Scientist: A leucine in a surface loop stands out at this site, with both antibody chains gathered around it. It belongs to a DUF1488 domain-containing protein from Shewanella, possibly just one domain of it, and the binder is an antibody Fv.

Target: MNQNLIFGDDVTALESAVRFSAQQQGQVIQCLISFSSLTKLSSLLVTVNNAVTVFEQIRFDIEELAEKAIKDELFEDDGSILL

Starting design: VH: EVQLQESGPSLVKPSQTLSLTCSVTGDSVTSHMWSWIRKFPGNKLEYMGYIFPDGDTHYHPSLKSRISITRDTSKNQHYLQLSSVTTEDTATYYCANFGYEYWGEGTLVTVSA VL: DIVLTQSPATLSVTPGDSVSLSCRASQSVLDVLHWYQQKSHESPRLLIKYASTRLSGIPSRFSGSGSGTDFTLSINSVETEDFGMYFCQQGHRVPLTFGGGTKLEIK

Folding the sequences together gives this model.
């Protein structure tokens, strides 16, 4: 009853968050992690200029959080995951 | 041009809550990260915290138990609240944008019995 | 917390002299080190961002250098309007921190 997640390489810095995707059973789940969350996790001040670099440095921790949120069914109204 | 202006009382009694307002003109309070900084007697500057565009905050760890930074998007303002003040909180308080290119004029707050 | 140590605490100079102000960080801040001037009764004014990038409108006599832990602000041929406090600030890690300042005064 475990559902495997595959995280894509489509990491994109938006104005105040990083967008990335997960795939579950052929369905794409859009995920966002805010610059504030990235700052709290990394202790680096995150801005648009370093957001992708910081994301990649702690990518496994972020994917673990997203996997937990998906398993707990914490979807927004549009089907996305906000971290 | 972005302009910032602090306002609030200049005298606060110990144990009370210090409340300050930063009024922003020339940009939206939701478009940037905004910060509060204070300068103590003796020329020591201290970062107090940021409020991020999504409304989340980061605070200096030494202040975390008594600081709150909030905003009101309809008034284009953000606010500082510092509870349980002592005379050691006497300082000039500034608001500034991210990157600290734009600063308010500063407001001196004296904490005195 | 990253401690920034500025030296000297006070520099007494005559207009026309050239000076260097030091800022040393307790650990690397990469190039995310900024310099501010603050004159009496004024707000801080950002002079140099990212160690060496002078802001628009800042006179060319101001320059910054360094990376990692050792940084320098240089003022070539000090002018009378340059007297005041100078602070460094790191923006690399939270909490953000400032140096203790160097007072530049007329002698």

What holds them together?

Colleague: The structures and outcomes here are all computed, with no experiment behind them. With each chain numbered sequentially, that leucine is target Leu45, contacted by heavy Tyr50 and Phe98 and light His92, Val94 and Leu96. Heavy CDR-H2 also meets a short target helix around Ser36. Each round is compared with the reference, the best design so far.

Scientist: What does heavy D56S + light V94D do?

Colleague: Computed binding goes down. Heavy Asp56 hydrogen-bonds to target Ser36 and forms a salt bridge with Lys40, while light Val94 rests against target Thr39, Ser43 and Leu45, with a backbone hydrogen bond to Ser43. The variant has no reliable pose. A charge beside Leu45 could be costly, but the two substitutions can't be separated.

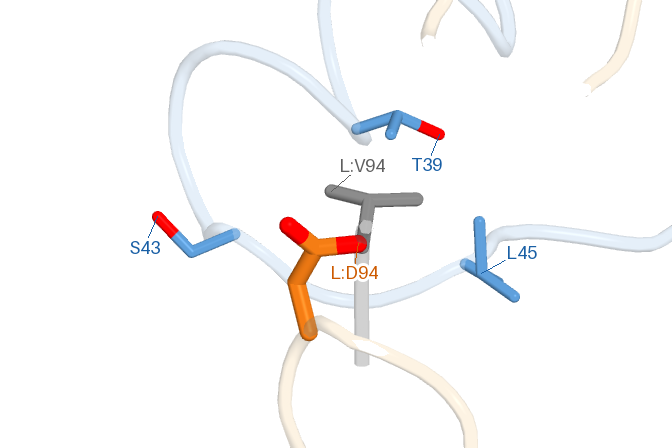
Light V94D beside target Thr39, Ser43 and Leu45, with the old side chain gray, the new one orange and the target's residues blue. Here and below, any dashes link polar atoms that lie close in one sampled model; the description keeps to bonds found in a majority of the models.

Scientist: And light R93G, in CDR-L3?

Colleague: It is less likely to bind, by the model. Light Arg93 lies against target Leu44, and with glycine the placement becomes uncertain. Glycine may also loosen a loop whose neighboring residues make backbone hydrogen bonds to the target.

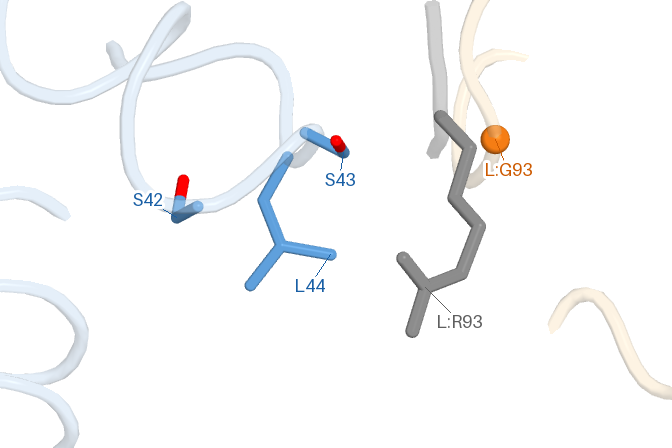
Light R93G laid onto the earlier pose, near target Ser42, Ser43 and Leu44.

Scientist: What about light G91W, in the same loop?

Colleague: It is predicted to be tolerated, with little change, and the reference stays. Tryptophan packs against target Leu45, which glycine only grazes, but heavy Asp54 loses its hydrogen bond to target Ser36. Gain and loss may cancel.

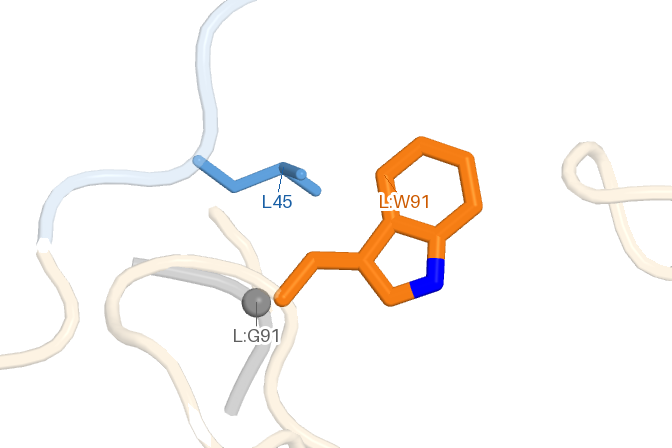
Light G91W next to target Leu45.

Scientist: How does heavy F52D fare, in CDR-H2?

Colleague: It comes out behind in the prediction. The ring of heavy Phe52 sits against target Phe35 and Ser36, and with aspartate no dependable complex emerges. A small, charged side chain is probably a poor replacement for that broad nonpolar surface.

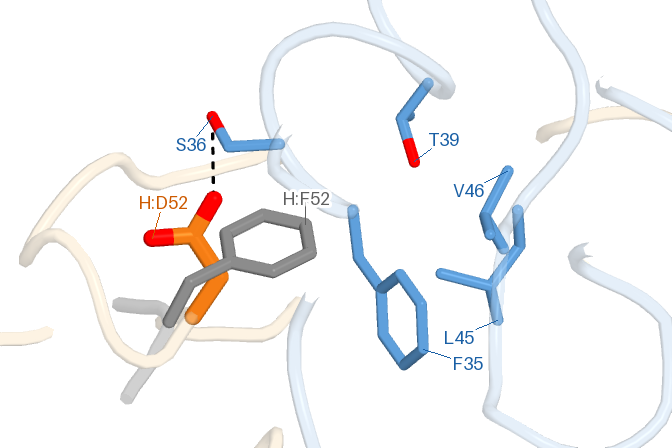
Heavy F52D among target Phe35, Ser36, Thr39, Leu45 and Val46.

Scientist: And heavy F52L?

Colleague: That is also expected to be a weaker binder. Leucine keeps the hydrophobic character, yet the pose is again uncertain. This suggests that the ring's size or flat shape matters against target Phe35 and Ser36.

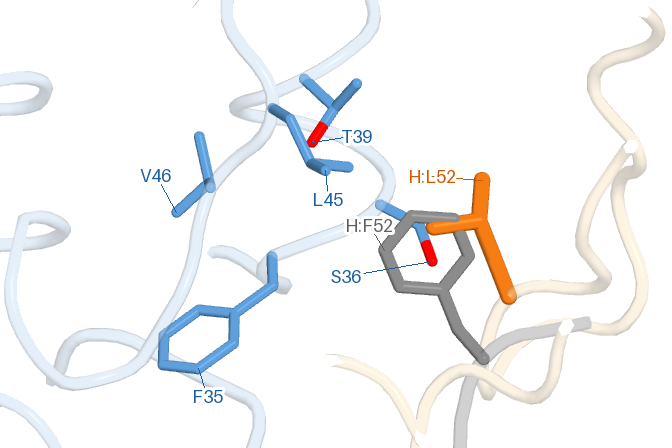
Heavy F52L with target Phe35, Ser36, Thr39, Leu45 and Val46.

Scientist: What happens with heavy D56G?

Colleague: Computed binding goes up, and this becomes the reference. Glycine gives up the hydrogen bond to target Ser36 and the salt bridge with Lys40, and only brushes Ser36. Those losses don't explain the gain, though glycine may let CDR-H2 settle differently. The result hints that light V94D hurt the earlier pair, although serine at heavy 56 is untested alone.

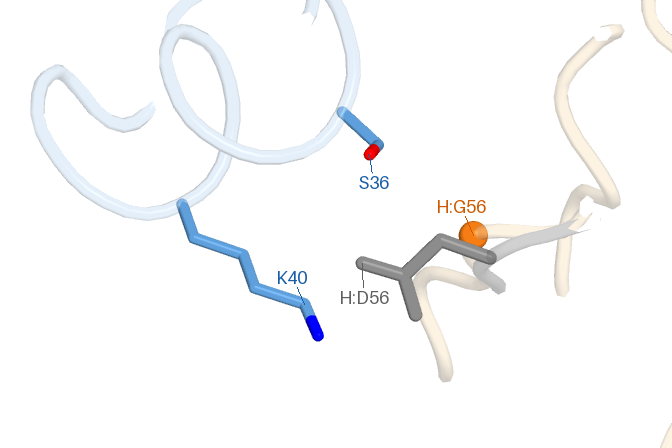
Heavy D56G near target Ser36 and Lys40.

Scientist: With that glycine in place, what does heavy D54R do?

Colleague: The prediction stays about level, so it isn't kept. In the reference, heavy Asp54 hydrogen-bonds to target Ser34 and Ser36. With arginine the antibody takes a different pose, where the new residue hydrogen-bonds to the backbone of target Asp72, lies against Glu73 and makes a backbone hydrogen bond with it. A positive charge plausibly suits that acidic patch, but this doesn't show that arginine fits the original site.

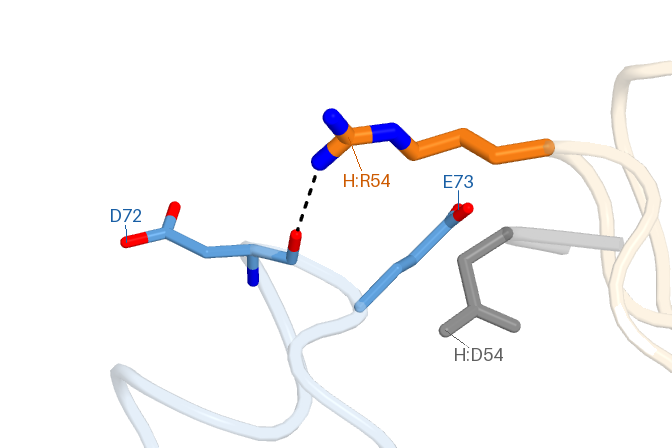
Heavy D54R, with the old binder laid onto the new pose, beside target Asp72 and Glu73.

Scientist: And heavy F52L on this reference?

Colleague: It falls far behind in the prediction. Heavy Phe52 now reaches target Thr39 and Leu45 as well as Phe35 and Ser36, linking helix and loop. With leucine the model finds no convincing arrangement. The larger penalty may reflect how much now rests on the ring.

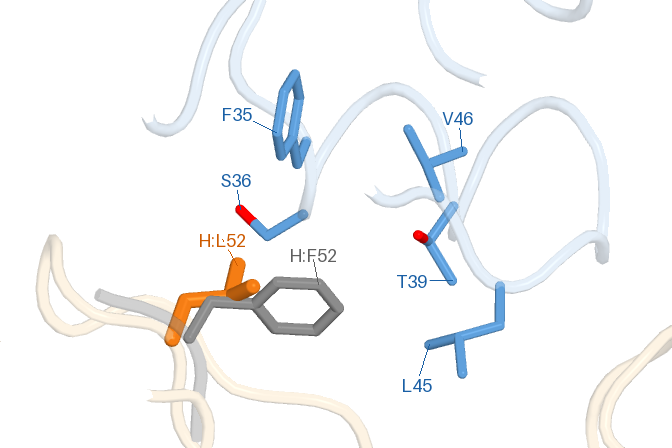
Heavy F52L laid onto the earlier pose, among target Phe35, Ser36, Thr39, Leu45 and Val46.

Scientist: What comes of heavy Y50H + D54Y?

Colleague: The pair is predicted to be severely damaging. Heavy Tyr50 leans on target Leu45, heavy Asp54 bonds to the two target serines, and the variant can't be placed with confidence. Histidine offers a smaller, more polar ring, and tyrosine may be too bulky for the aspartate's spot. Either could be responsible.

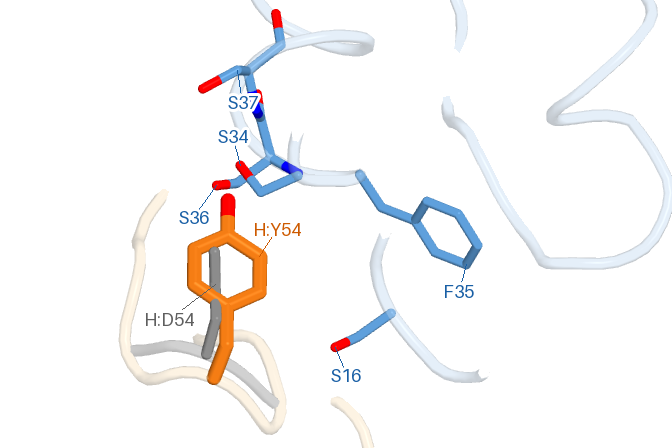
Heavy D54Y laid onto the earlier pose, near target Ser16, Ser34, Phe35, Ser36 and Ser37.

Scientist: How about heavy M33D, in CDR-H1?

Colleague: It is more likely to bind, by the model, and is carried forward. Methionine only skims target Leu45, Val46 and Thr47, and aspartate makes no lasting target contact. Meanwhile heavy Asp54 gains packing against target Ser34, so the benefit may be indirect, through a small shift in fit.

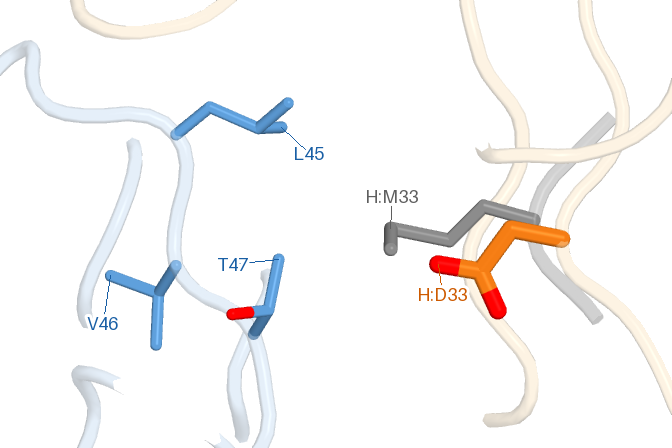
Heavy M33D near target Leu45, Val46 and Thr47.

Scientist: And heavy P53I, in CDR-H2?

Colleague: This one comes out ahead in the prediction and joins the reference. Both proline and isoleucine rest on target Ser16, so the contacts alone give no reason. Isoleucine might cover that loop more fully, or free the backbone from proline's constraint.

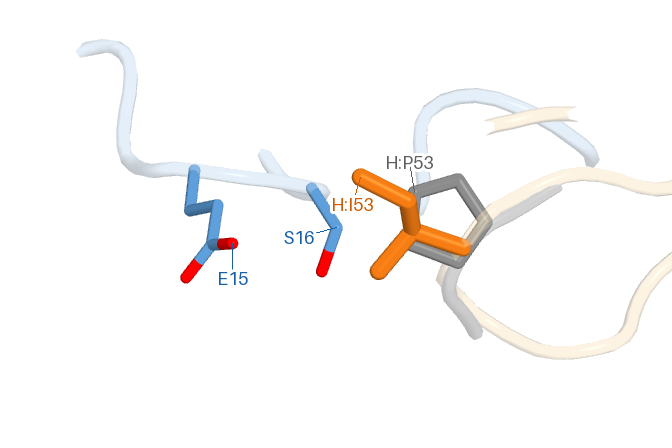
Heavy P53I beside target Glu15 and Ser16.

Scientist: What does heavy F52S + light L96Y give?

Colleague: A much weaker binder is expected. Heavy Phe52 spans target Phe35, Ser36, Thr39 and Leu45, light Leu96 also presses on Leu45, and without them no trustworthy pose appears. Losing the ring fits the earlier setbacks at heavy 52. Tyrosine might also crowd Leu45, but this round can't isolate that.

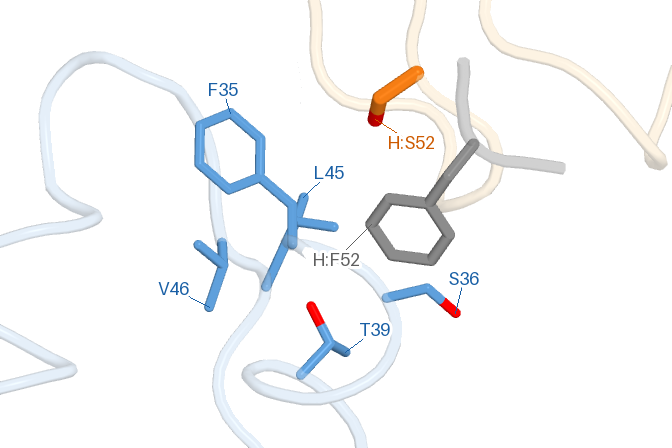
Heavy F52S among target Phe35, Ser36, Thr39, Leu45 and Val46.

Scientist: And heavy F98I + E101D, in CDR-H3?

Colleague: Together they are predicted to be advantageous, and both are kept. By now heavy Phe98 packs only against target Thr47, and isoleucine drops that contact. Neither glutamate nor aspartate at heavy 101 touches the target consistently. The contacts leave the gain unexplained, and neither substitution can take the credit alone.

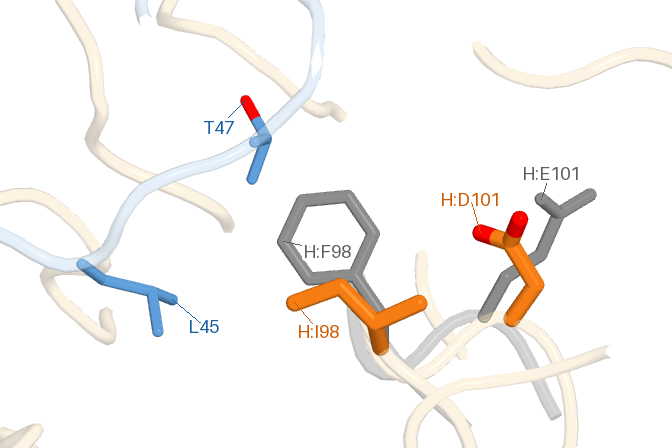
Heavy F98I + E101D, with target Leu45 and Thr47.

Scientist: What about light L96V, in CDR-L3?

Colleague: Computed binding drops, so leucine stays. Light Leu96 packs against target Leu45, which the shorter valine hardly reaches. Light Arg93 regains contact with target Leu44, apparently without compensating. Side-chain length seems to matter here.

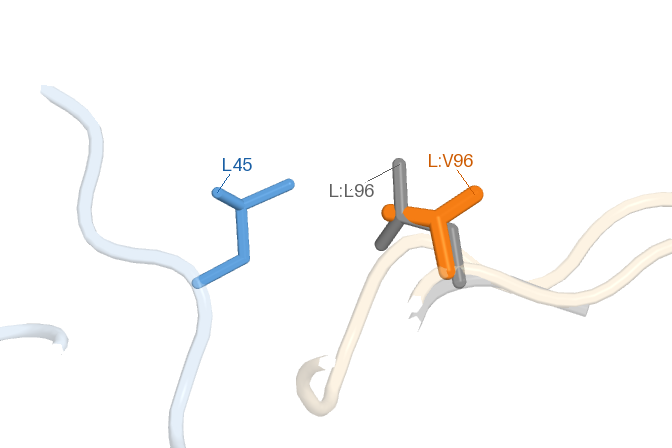
Light L96V next to target Leu45.

Scientist: And heavy G99D, in CDR-H3?

Colleague: It is predicted to be tolerated but about even, so the reference stands. Glycine has no persistent target contact, and aspartate just brushes target Thr47, while light Arg93 picks up packing on target Leu44. The position probably lies too near the edge for this charge to matter much.

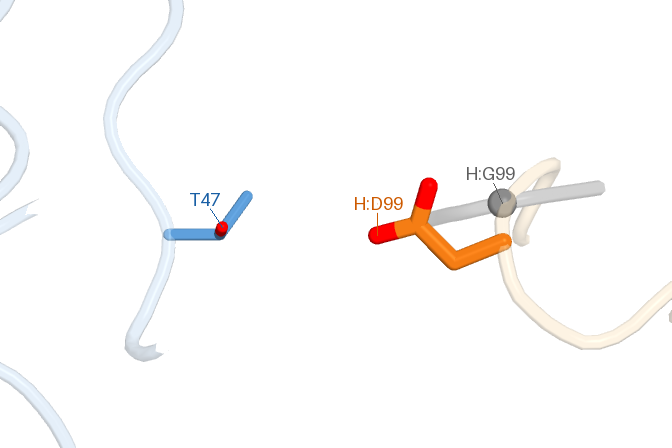
Heavy G99D near target Thr47.

Scientist: Which design is best overall, then?

Colleague: The one with heavy M33D + P53I + D56G + F98I + E101D and the original light chain. It is expected to be a far stronger binder than the start, and its modelled interface is confident.

Final design: VH: EVQLQESGPSLVKPSQTLSLTCSVTGDSVTSHDWSWIRKFPGNKLEYMGYIFIDGGTHYHPSLKSRISITRDTSKNQHYLQLSSVTTEDTATYYCANIGYDYWGEGTLVTVSA VL: DIVLTQSPATLSVTPGDSVSLSCRASQSVLDVLHWYQQKSHESPRLLIKYASTRLSGIPSRFSGSGSGTDFTLSINSVETEDFGMYFCQQGHRVPLTFGGGTKLEIK

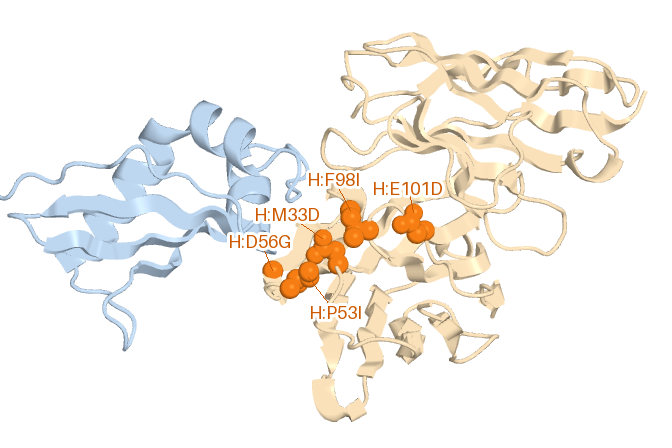
The whole final complex, with the target pale blue, the binder pale orange and the side chains that differ from the start as orange spheres.

Scientist: So what does this target want from a binder?

Colleague: The predictions favor a nonpolar cradle for target Leu45, made of heavy Tyr50 and Phe52 and light Val94 and Leu96. The clearest preferences are for the aromatic ring at heavy 52, which also covers the target helix, and for leucine's reach at light 96. Light His92 and Val94 add backbone hydrogen bonds to target Leu45 and Ser43. At the helix, the favored design has a compact hydrogen-bond acceptor, heavy Asp54, meeting the backbone of target Phe35 and Ser36 and the Ser36 side chain, while heavy Ile53 rests on target Ser16.

The predictions also favor glycine at heavy 56 and aspartate at heavy 33, and they need neither the salt bridge to target Lys40 nor a ring at heavy 98. They disfavor replacing heavy Phe52 with smaller residues, shortening light Leu96 and putting glycine at light 93. Aspartate at light 94, histidine at heavy 50 and tyrosine at heavy 54 or light 96 are suspect, though each appears only in a pair.